Researcher: A lone phenylalanine stands among the mostly charged and polar side chains of a helical site on our target, a DUF29 domain-containing protein from Cyanophyceae.

The target sequence is: MGREKKNAVVSLLEQIIRHLLLLQYWTGEVEYNRVHPEEEIYSFRVQLRRKITTNLRNYLDSEFDSIYQDALGFVKIKTQNIVYFPPECPYTLEQLLDIDWFPV

The starting binder, a nanobody, is: QLQLQESGPGLVKPSETLSLTCTVSGGSVSTSGAHSGWIRQPPGKGLEWIGHINDNGRTSYEPSLENRVTISVDTSKNQFSLKLSSVTAADTAVYYCARYYSKKDEFHRGQGTLVTVSS

Here is the predicted structure of the unmutated complex.
């Protein structure tokens, strides 16, 4: 029970981070009709906010660096290492949970 | 120095399981901060991320493949592997293993191996 809920919120947070990283840093990808990631980010944030509790938020805080490293691994492999991404997460958990927040 | 080499059958029958192994040399598959993963390129298409496994054994998979894919590590052989079940012709592609080491921002990819799904 608790493990399933933890896995769900971790997966949702990772999805938010990877989409934001691609949105913010993979800016040269104009040519191949990329789906607008803002709609996907919104959907993941809504789902995450519906599931999150104080205990699950504390768990996400404790696992934050590990979750970022998973998202980093994804974006590095997906972009074939031709895009720079920060080695430490450039976002806070508060920013990631904010439905209206996007990086400049 | 660090090298990745894909191995496995080049021909797989429909409905069977595609199984590939990536051998890591010049480094450890279990290095802290290492991410080991698989990507593929179907004929005439771009690269598609399949999934990866991190140094603590946690996996992340492409959602459309999640129910058919397993990535695992064999530390004793310094290998990681891909199993993709219930294959169809749509799974024909060049498959690459890849590794990202976050502590030094190092990326490596194998040369690729063609897997054809055909009866």
């Amino acid at each position: 029970m608790g493990r399933e809920k933890k896995n769900a919120v971790v997966s949702l947070l990772e999805q938010i981070i990877r989409h934001l990283l691609l949105l913010q840093y993979w800016t040269g990808e104009v040519e191949y009709n990329r789906v607008h990631p803002e709609e996907e980010i919104y959907s993941f944030r809504v789902q995450l906010r519906r599931k999150i509790t104080t205990n699950l938020r504390n768990y996400l805080d404790s696992e934050f660096d590990s979750i970022y490293q998973d998202a980093l691994g994804f974006v590095k492999i997906k972009t074939q290492n031709i895009v720079y991404f920060p080695p430490e997460c450039p976002y806070t958990l508060e920013q990631l949970l904010d439905i209206d927040w996007f990086p400049v | 120095q660090l090298q990745l080499q894909e191995s496995g059958p080049g021909l797989v029958k429909p409905s069977e399981t595609l199984s590939l192994t990536c051998t890591v040399s010049g480094g450890s598959v279990s290095t802290s901060g290492a991410h080991s993963g698989w990507i593929r390129q179907p004929p005439g298409k771009g690269l598609e991320w399949i999934g990866h496994i991190n140094d603590n054994g946690r996996t992340s998979y492409e959602p459309s493949l999640e129910n058919r894919v397993t990535i695992s590590v064999d530390t004793s052989k310094n290998q990681f592997s891909l199993k993709l079940s219930s294959v169809t012709a749509a799974d024909t592609a060049v498959y690459y293993c890849a590794r990202y080491y976050s502590k030094k921002d190092e990326f490596h990819r194998g040369q690729g191996t063609l897997v054809t799904v055909s009866s």

How do they meet?

Modeller: The complexes are computer models, so the structures and binding outcomes are predicted rather than measured. Numbering runs sequentially along each chain, without an antibody scheme. That phenylalanine, target F74, lies against binder W49 and H52. The binder's CDR2 loop faces the target's charged E14, R18 and D70, while CDR3 follows the target from Q69 to N81.

Researcher: We begin with K103E in CDR3, where the lysine has no lasting contact with the target. What does reversing its charge do?

Modeller: Predicted binding is essentially unchanged, so the starting design remains our template, the best design so far. The glutamate also makes no lasting contact, which probably explains the indifference.

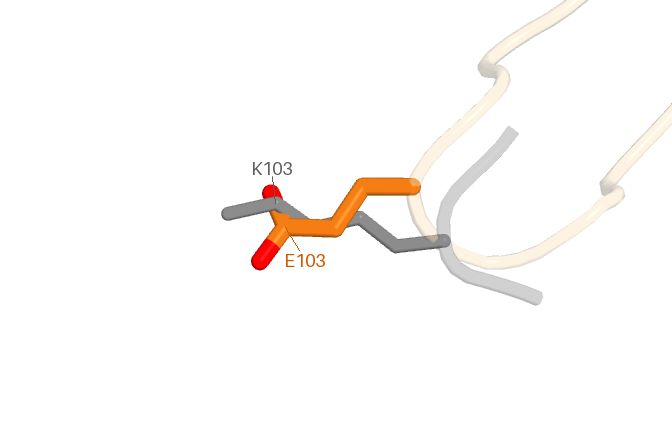
K103E is shown with the old side chain gray and the new one orange; target residues, blue in close-ups, are too distant to appear here. Each close-up shows one of several predicted models, with close polar atoms joined by dashes; some don't hold up in repeat predictions, and the text doesn't count them.

Researcher: What about S60D/S102V? Binder S60 hydrogen-bonds to target E14 and R18, and binder S102 to target Q69.

Modeller: The pair gives a predicted gain, and both mutations enter the template. D60 forms a salt bridge with target R18, despite sitting near the negative E14, and V102 rests against target Q69 and L72. Binder I39 also gains contact with target Q80, and target I77 trades binder F107 for H52. Either charge pairing or nonpolar packing could be responsible.

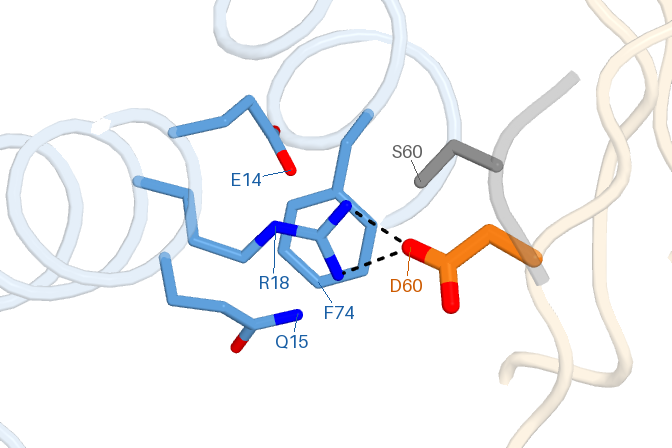
S60D is shown with target E14, Q15, R18 and F74.

Researcher: D60R/F107Y changes that aspartate and a CDR3 phenylalanine lying against target Q80 and N81. How does it fare?

Modeller: It is a poorer predicted binder and is dropped. R60 pairs with target D70 instead of R18, while Y107 touches target I77, Q80 and N81. Losing the R18 bridge may matter, but this round cannot separate the two mutations.

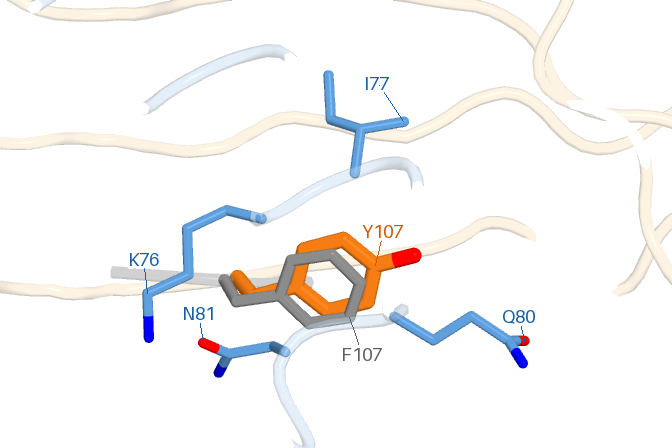
F107Y is shown with target K76, I77, Q80 and N81.

Researcher: And Y101N, at a CDR3 tyrosine with no persistent target contact?

Modeller: Predicted binding is improved, and N101 joins the template. It has no persistent contact either, so the contacts do not explain the gain.

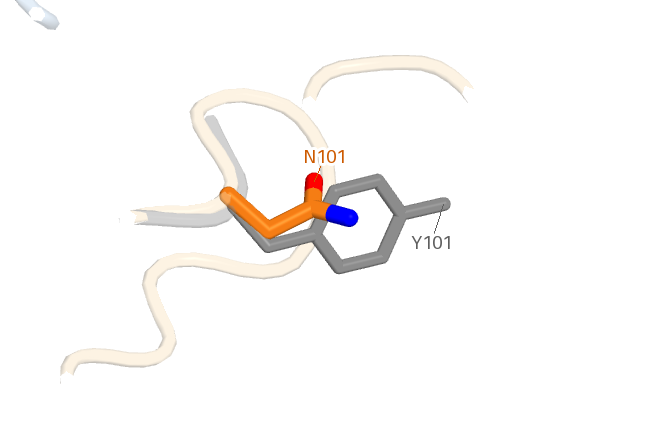
Y101N is shown with no target residue near enough to draw.

Researcher: V102L lengthens the side chain resting on target Q69 and L72. What follows?

Modeller: A large predicted loss, so valine stays. Leucine reaches the same residues, but binder Y100 loses contact with target L72. The extra bulk may fit poorly against the helix.

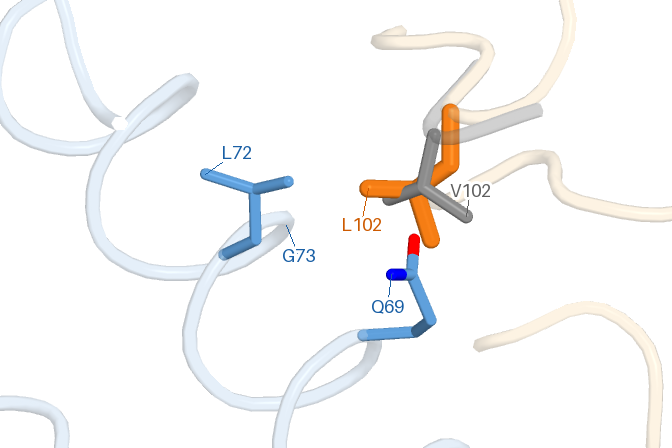
V102L is shown with target Q69, L72 and G73.

Researcher: F107H puts a different ring where phenylalanine meets target Q80 and N81. What is the result?

Modeller: It is expected to be a much weaker binder and is set aside. Histidine keeps only N81, and binder Y100 again parts from target L72. A smaller, more polar ring probably covers this target loop less well.

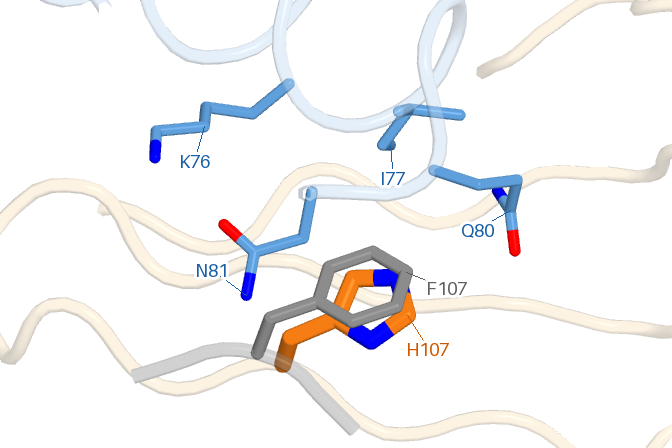
F107H is shown with target K76, I77, Q80 and N81.

Researcher: In CDR1, H35 lies against target D70 and G73, and binder G37 just grazes target I77. What does H35M/G37F do?

Modeller: It is predicted to be very harmful, and the template stands. The binder has no reliable placement, so there are no new contacts to read. A ring replacing glycine might crowd the interface, though neither mutation is tested alone.

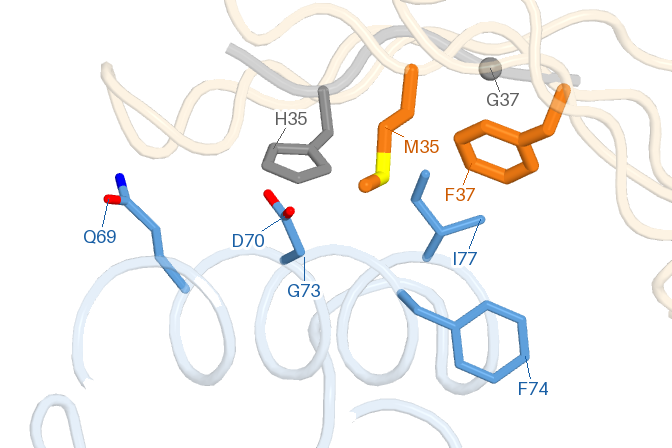
H35M/G37F is shown with target Q69, D70, G73, F74 and I77.

Researcher: Y100M/V102Y changes the tyrosine on target L72 and K76 and the valine on target Q69 and L72. How does that go?

Modeller: Predicted binding is sharply reduced, and neither mutation is kept. The complex is too uncertain to interpret. Removing one ring, adding the other, or both could spoil the fit of CDR3.

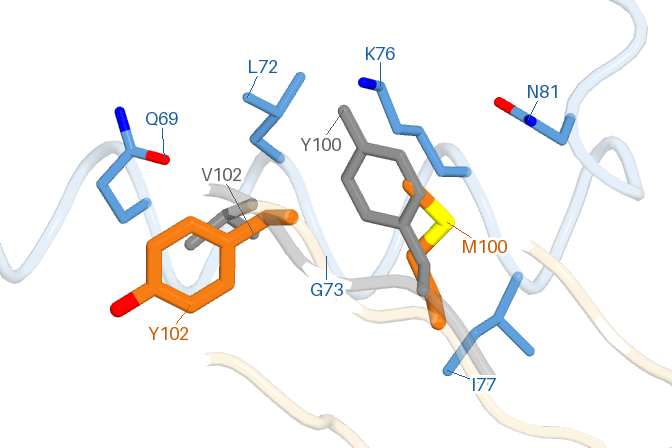
Y100M/V102Y is shown with target residues including Q69, L72, G73 and K76.

Researcher: What about F107Y alone, adding a hydroxyl to the ring beside target Q80 and N81?

Modeller: That is a predicted loss, so phenylalanine remains. Tyrosine keeps both contacts and binder W49 gains target I77, but binder R109 loses its hydrogen bond to target Q80, and binder Y100 leaves target L72. The hydroxyl may be awkward to accommodate.

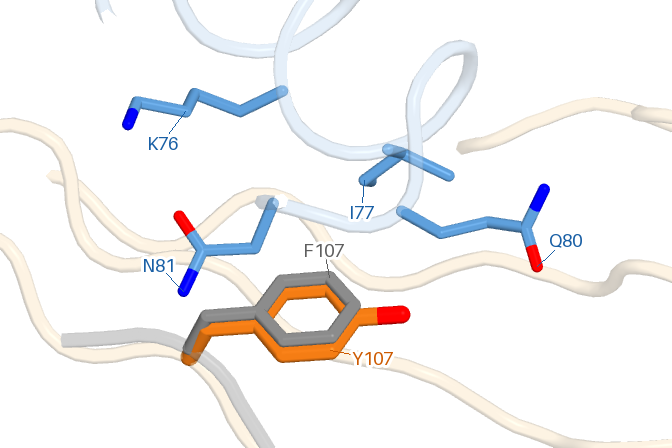
F107Y is shown with target K76, I77, Q80 and N81.

Researcher: H35T replaces the histidine over target D70 and G73. What happens?

Modeller: It is a better predicted binder and becomes the template. Threonine sits against target G73 and I77, while binder H52 gives up I77. Glycine leaves a shallow spot on a helix, and a short, branched side chain may nestle there more easily than a ring.

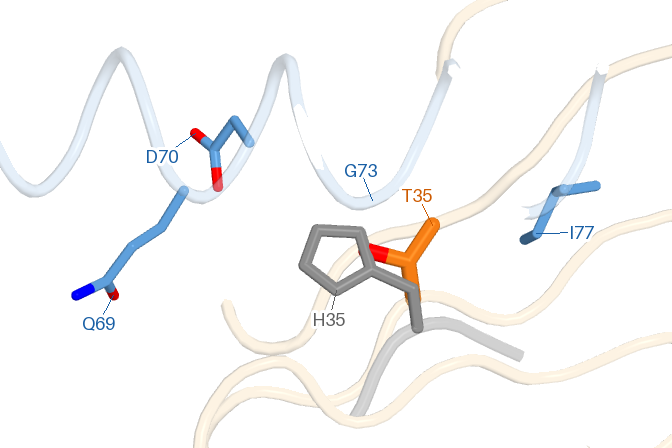
H35T is shown with target Q69, D70, G73 and I77.

Researcher: F107M exchanges the ring on target Q80 and N81 for a flexible chain. How does it compare?

Modeller: Predicted binding is reduced, and the template holds. Methionine touches target K76, I77 and N81 but misses Q80, and binder D105 gains a salt bridge with target K76. These additions apparently do not replace a flat ring's packing.

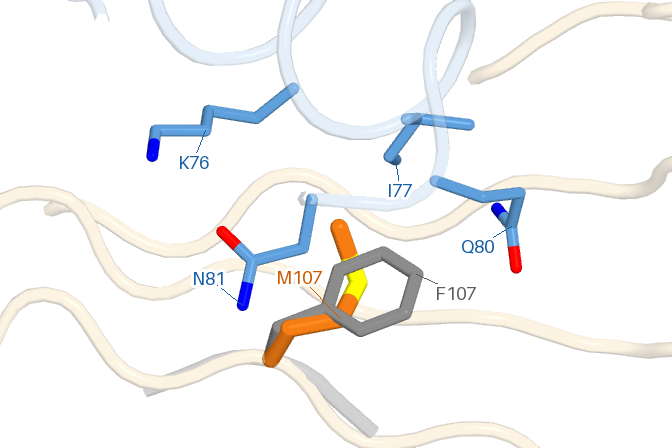
F107M is shown with target K76, I77, Q80 and N81.

Researcher: With T35 in place, binder V102 still touches target Q69 and L72. What does V102L do now?

Modeller: Again it is a much poorer predicted binder and is discarded. Leucine keeps both contacts, and binder D105 pairs with target K76. Binder Y100 holds on to target L72 this time, so that contact cannot explain both losses. Bulk remains a plausible cause, though the contacts do not show it.

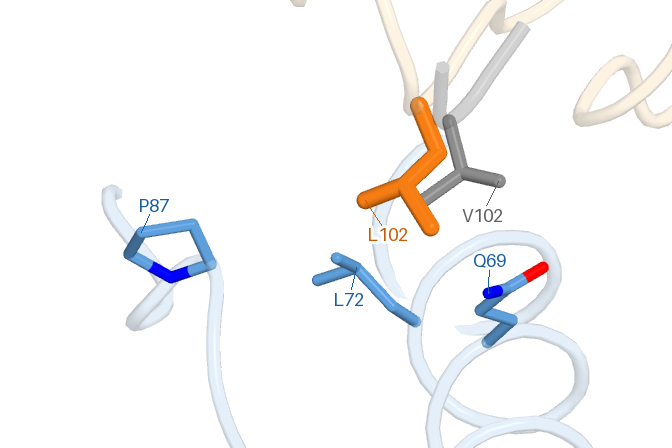
V102L is shown with target Q69, L72 and P87.

Researcher: And F107Y on this template, where phenylalanine still meets target Q80 and N81?

Modeller: It is predicted to be harmful here too, so it is left out. Tyrosine touches the same residues and no other contact changes. The cost may lie in partly burying a hydroxyl without a partner.

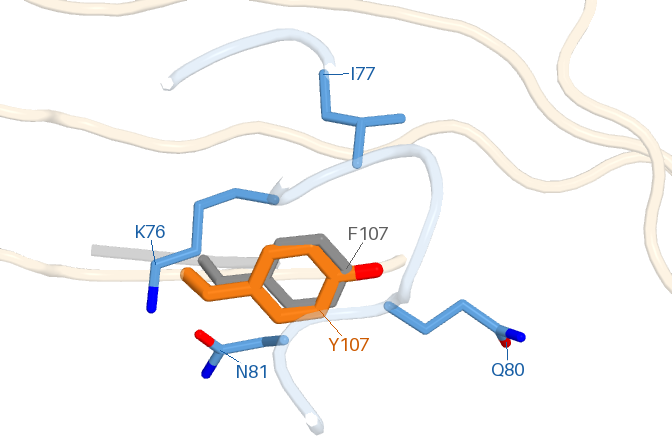
F107Y is shown with target K76, I77, Q80 and N81.

Researcher: Y100G removes the side chain lying across target L72 and K76. What is the effect?

Modeller: The predicted loss is large, and tyrosine stays. No dependable binding arrangement emerges. The ring probably supplies important packing against the leucine and the lysine's hydrocarbon stem, and glycine may also loosen CDR3.

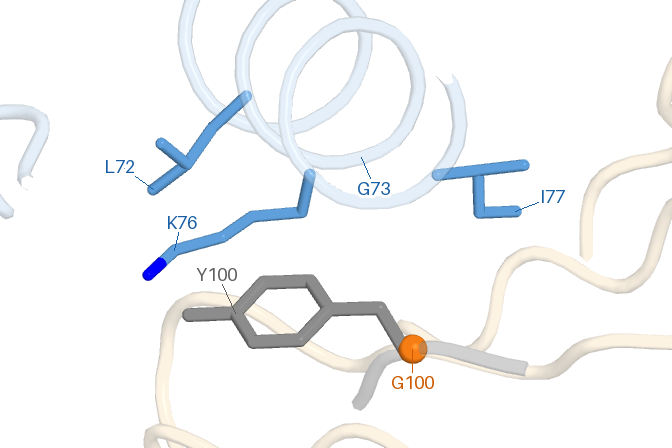
Y100G is laid onto the earlier design's pose, with target L72, G73, K76 and I77.

Researcher: Y100F/F107N alters the ring on target L72 and K76 along with the ring on target Q80 and N81. What comes of it?

Modeller: This is expected to be a far weaker binder, so neither mutation carries forward. Its position on the target is uncertain. The other losses at binder position 107 make asparagine a suspect, leaving open whether Y100 needs its hydroxyl.

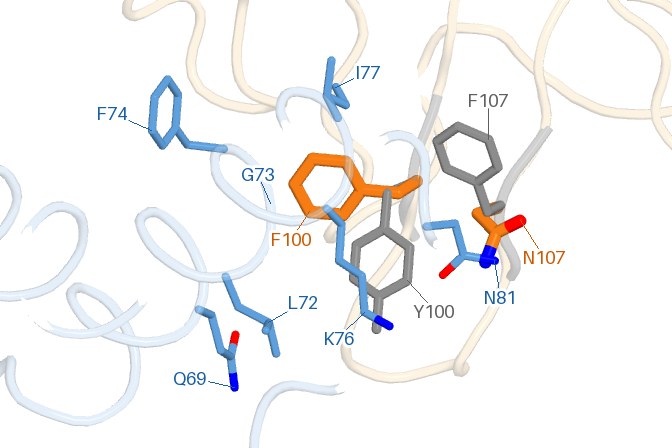
Y100F/F107N is laid onto the earlier design's pose, with target residues including L72, K76, I77 and N81.

Researcher: Binder N54 only brushes target D70, and binder A98 scarcely reaches target I77 and Q80. What about N54H/A98W?

Modeller: Predicted binding is greatly reduced, leaving the template as it is. No trustworthy complex results. Tryptophan may need more room than alanine leaves, but the histidine could also contribute.

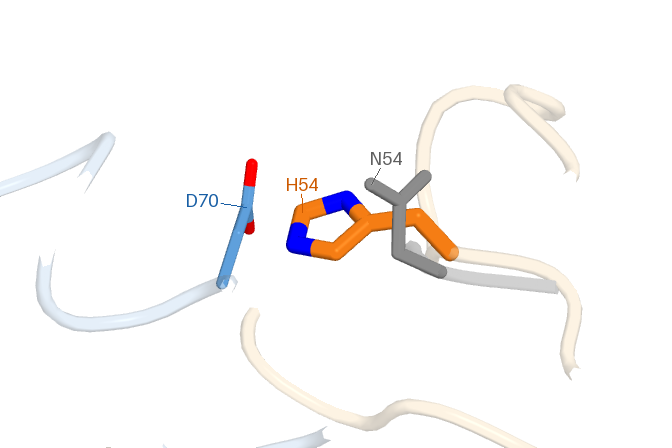
N54H is laid onto the earlier design's pose, with target D70.

Researcher: N101D/V102S changes an asparagine without a steady partner and the valine against target Q69 and L72. Where does that leave us?

Modeller: Together they are predicted to be harmless, with no clear gain, so the template is retained. D101 has no steady partner either, and S102 hydrogen-bonds to target Q69. That bond may substitute for valine's packing, which hints, without proving it, that S60D drives the earlier paired gain.

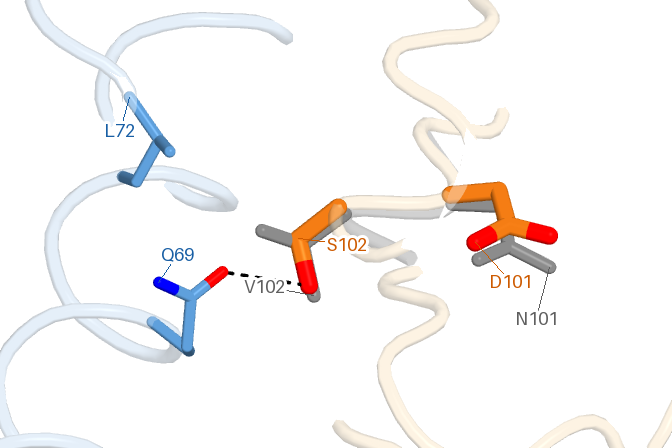
N101D/V102S is shown with target Q69 and L72.

Researcher: D60Y replaces the aspartate that bridges to target R18. How does it do?

Modeller: It is a far poorer predicted binder and is not adopted. Tyrosine lies against target E14 and hydrogen-bonds to target D70. Those contacts seem a poor exchange for the salt bridge.

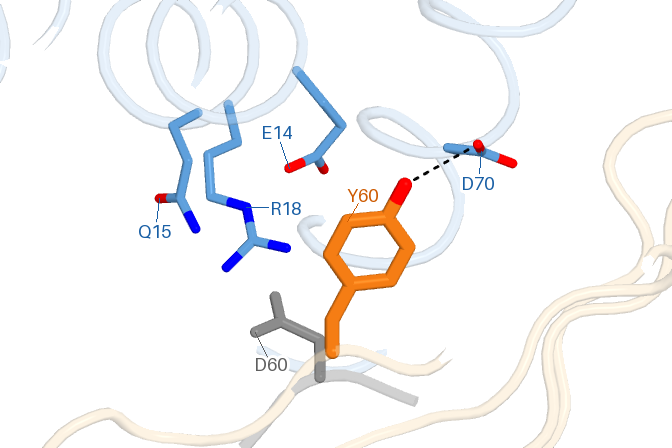
D60Y is shown with target E14, Q15, R18 and D70.

Researcher: And D60Q, putting a neutral amide in place of that same partner of target R18?

Modeller: It brings a large predicted loss, so aspartate stays. Glutamine hydrogen-bonds to target E14, R18 and D70, and binder A98 gains contact with target I77. Since even this network falls short, a compact, negative side chain appears to matter more than extra hydrogen bonds.

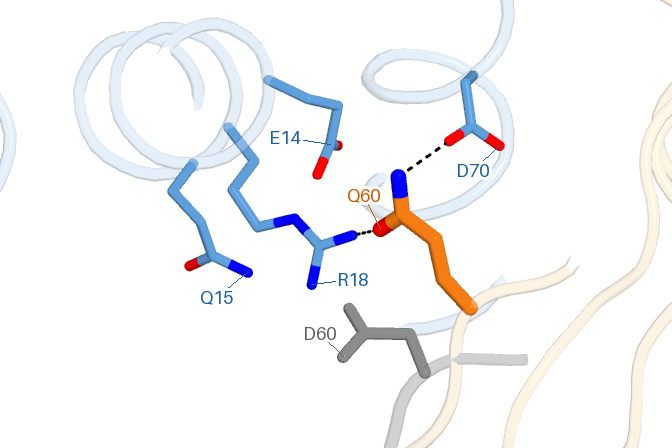
D60Q is shown with target E14, Q15, R18 and D70.

Researcher: Which design is best overall?

Modeller: The one carrying H35T/S60D/Y101N/S102V, which is expected to be a much stronger binder than the start.

Its sequence is: QLQLQESGPGLVKPSETLSLTCTVSGGSVSTSGATSGWIRQPPGKGLEWIGHINDNGRTDYEPSLENRVTISVDTSKNQFSLKLSSVTAADTAVYYCARYNVKKDEFHRGQGTLVTVSS

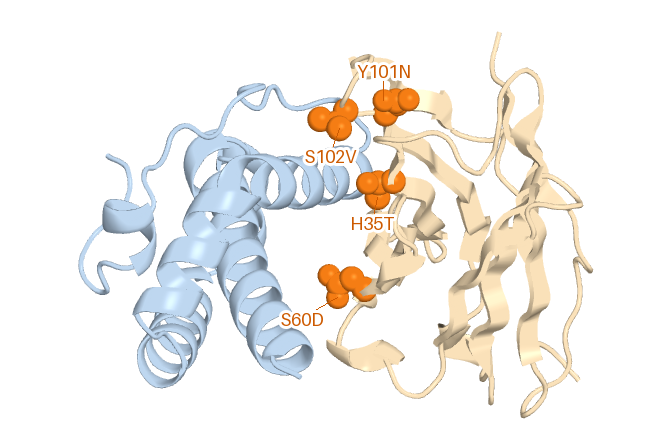
The whole final complex is shown with the target pale blue, the binder pale orange and the side chains that differ from the start as orange spheres.

Researcher: So what does this target want from a binder?

Modeller: At the charged patch, the predictions favor aspartate at binder position 60, facing target R18. Beside it, binder R58 bridges target E14 and D70. Binder W49 and H52 cover target F74, and framework residues I39, L47 and R109 meet target Q80, though no mutation tests these supporting contacts.

Along the helix and the loop beyond, they favor a compact threonine at 35 over target G73 and I77, tyrosine at 100 across target L72 and K76, and phenylalanine at 107 against target Q80 and N81. Binder position 102 suits something small: valine, or serine when accompanied by D101. Asparagine is preferred to tyrosine at 101 for reasons the contacts do not reveal.

The predictions argue against glutamine or tyrosine at 60, glycine at 100, leucine at 102, and even close relatives of phenylalanine at 107. Large rings at 37 and 98 also look risky, although that evidence comes only from paired mutations.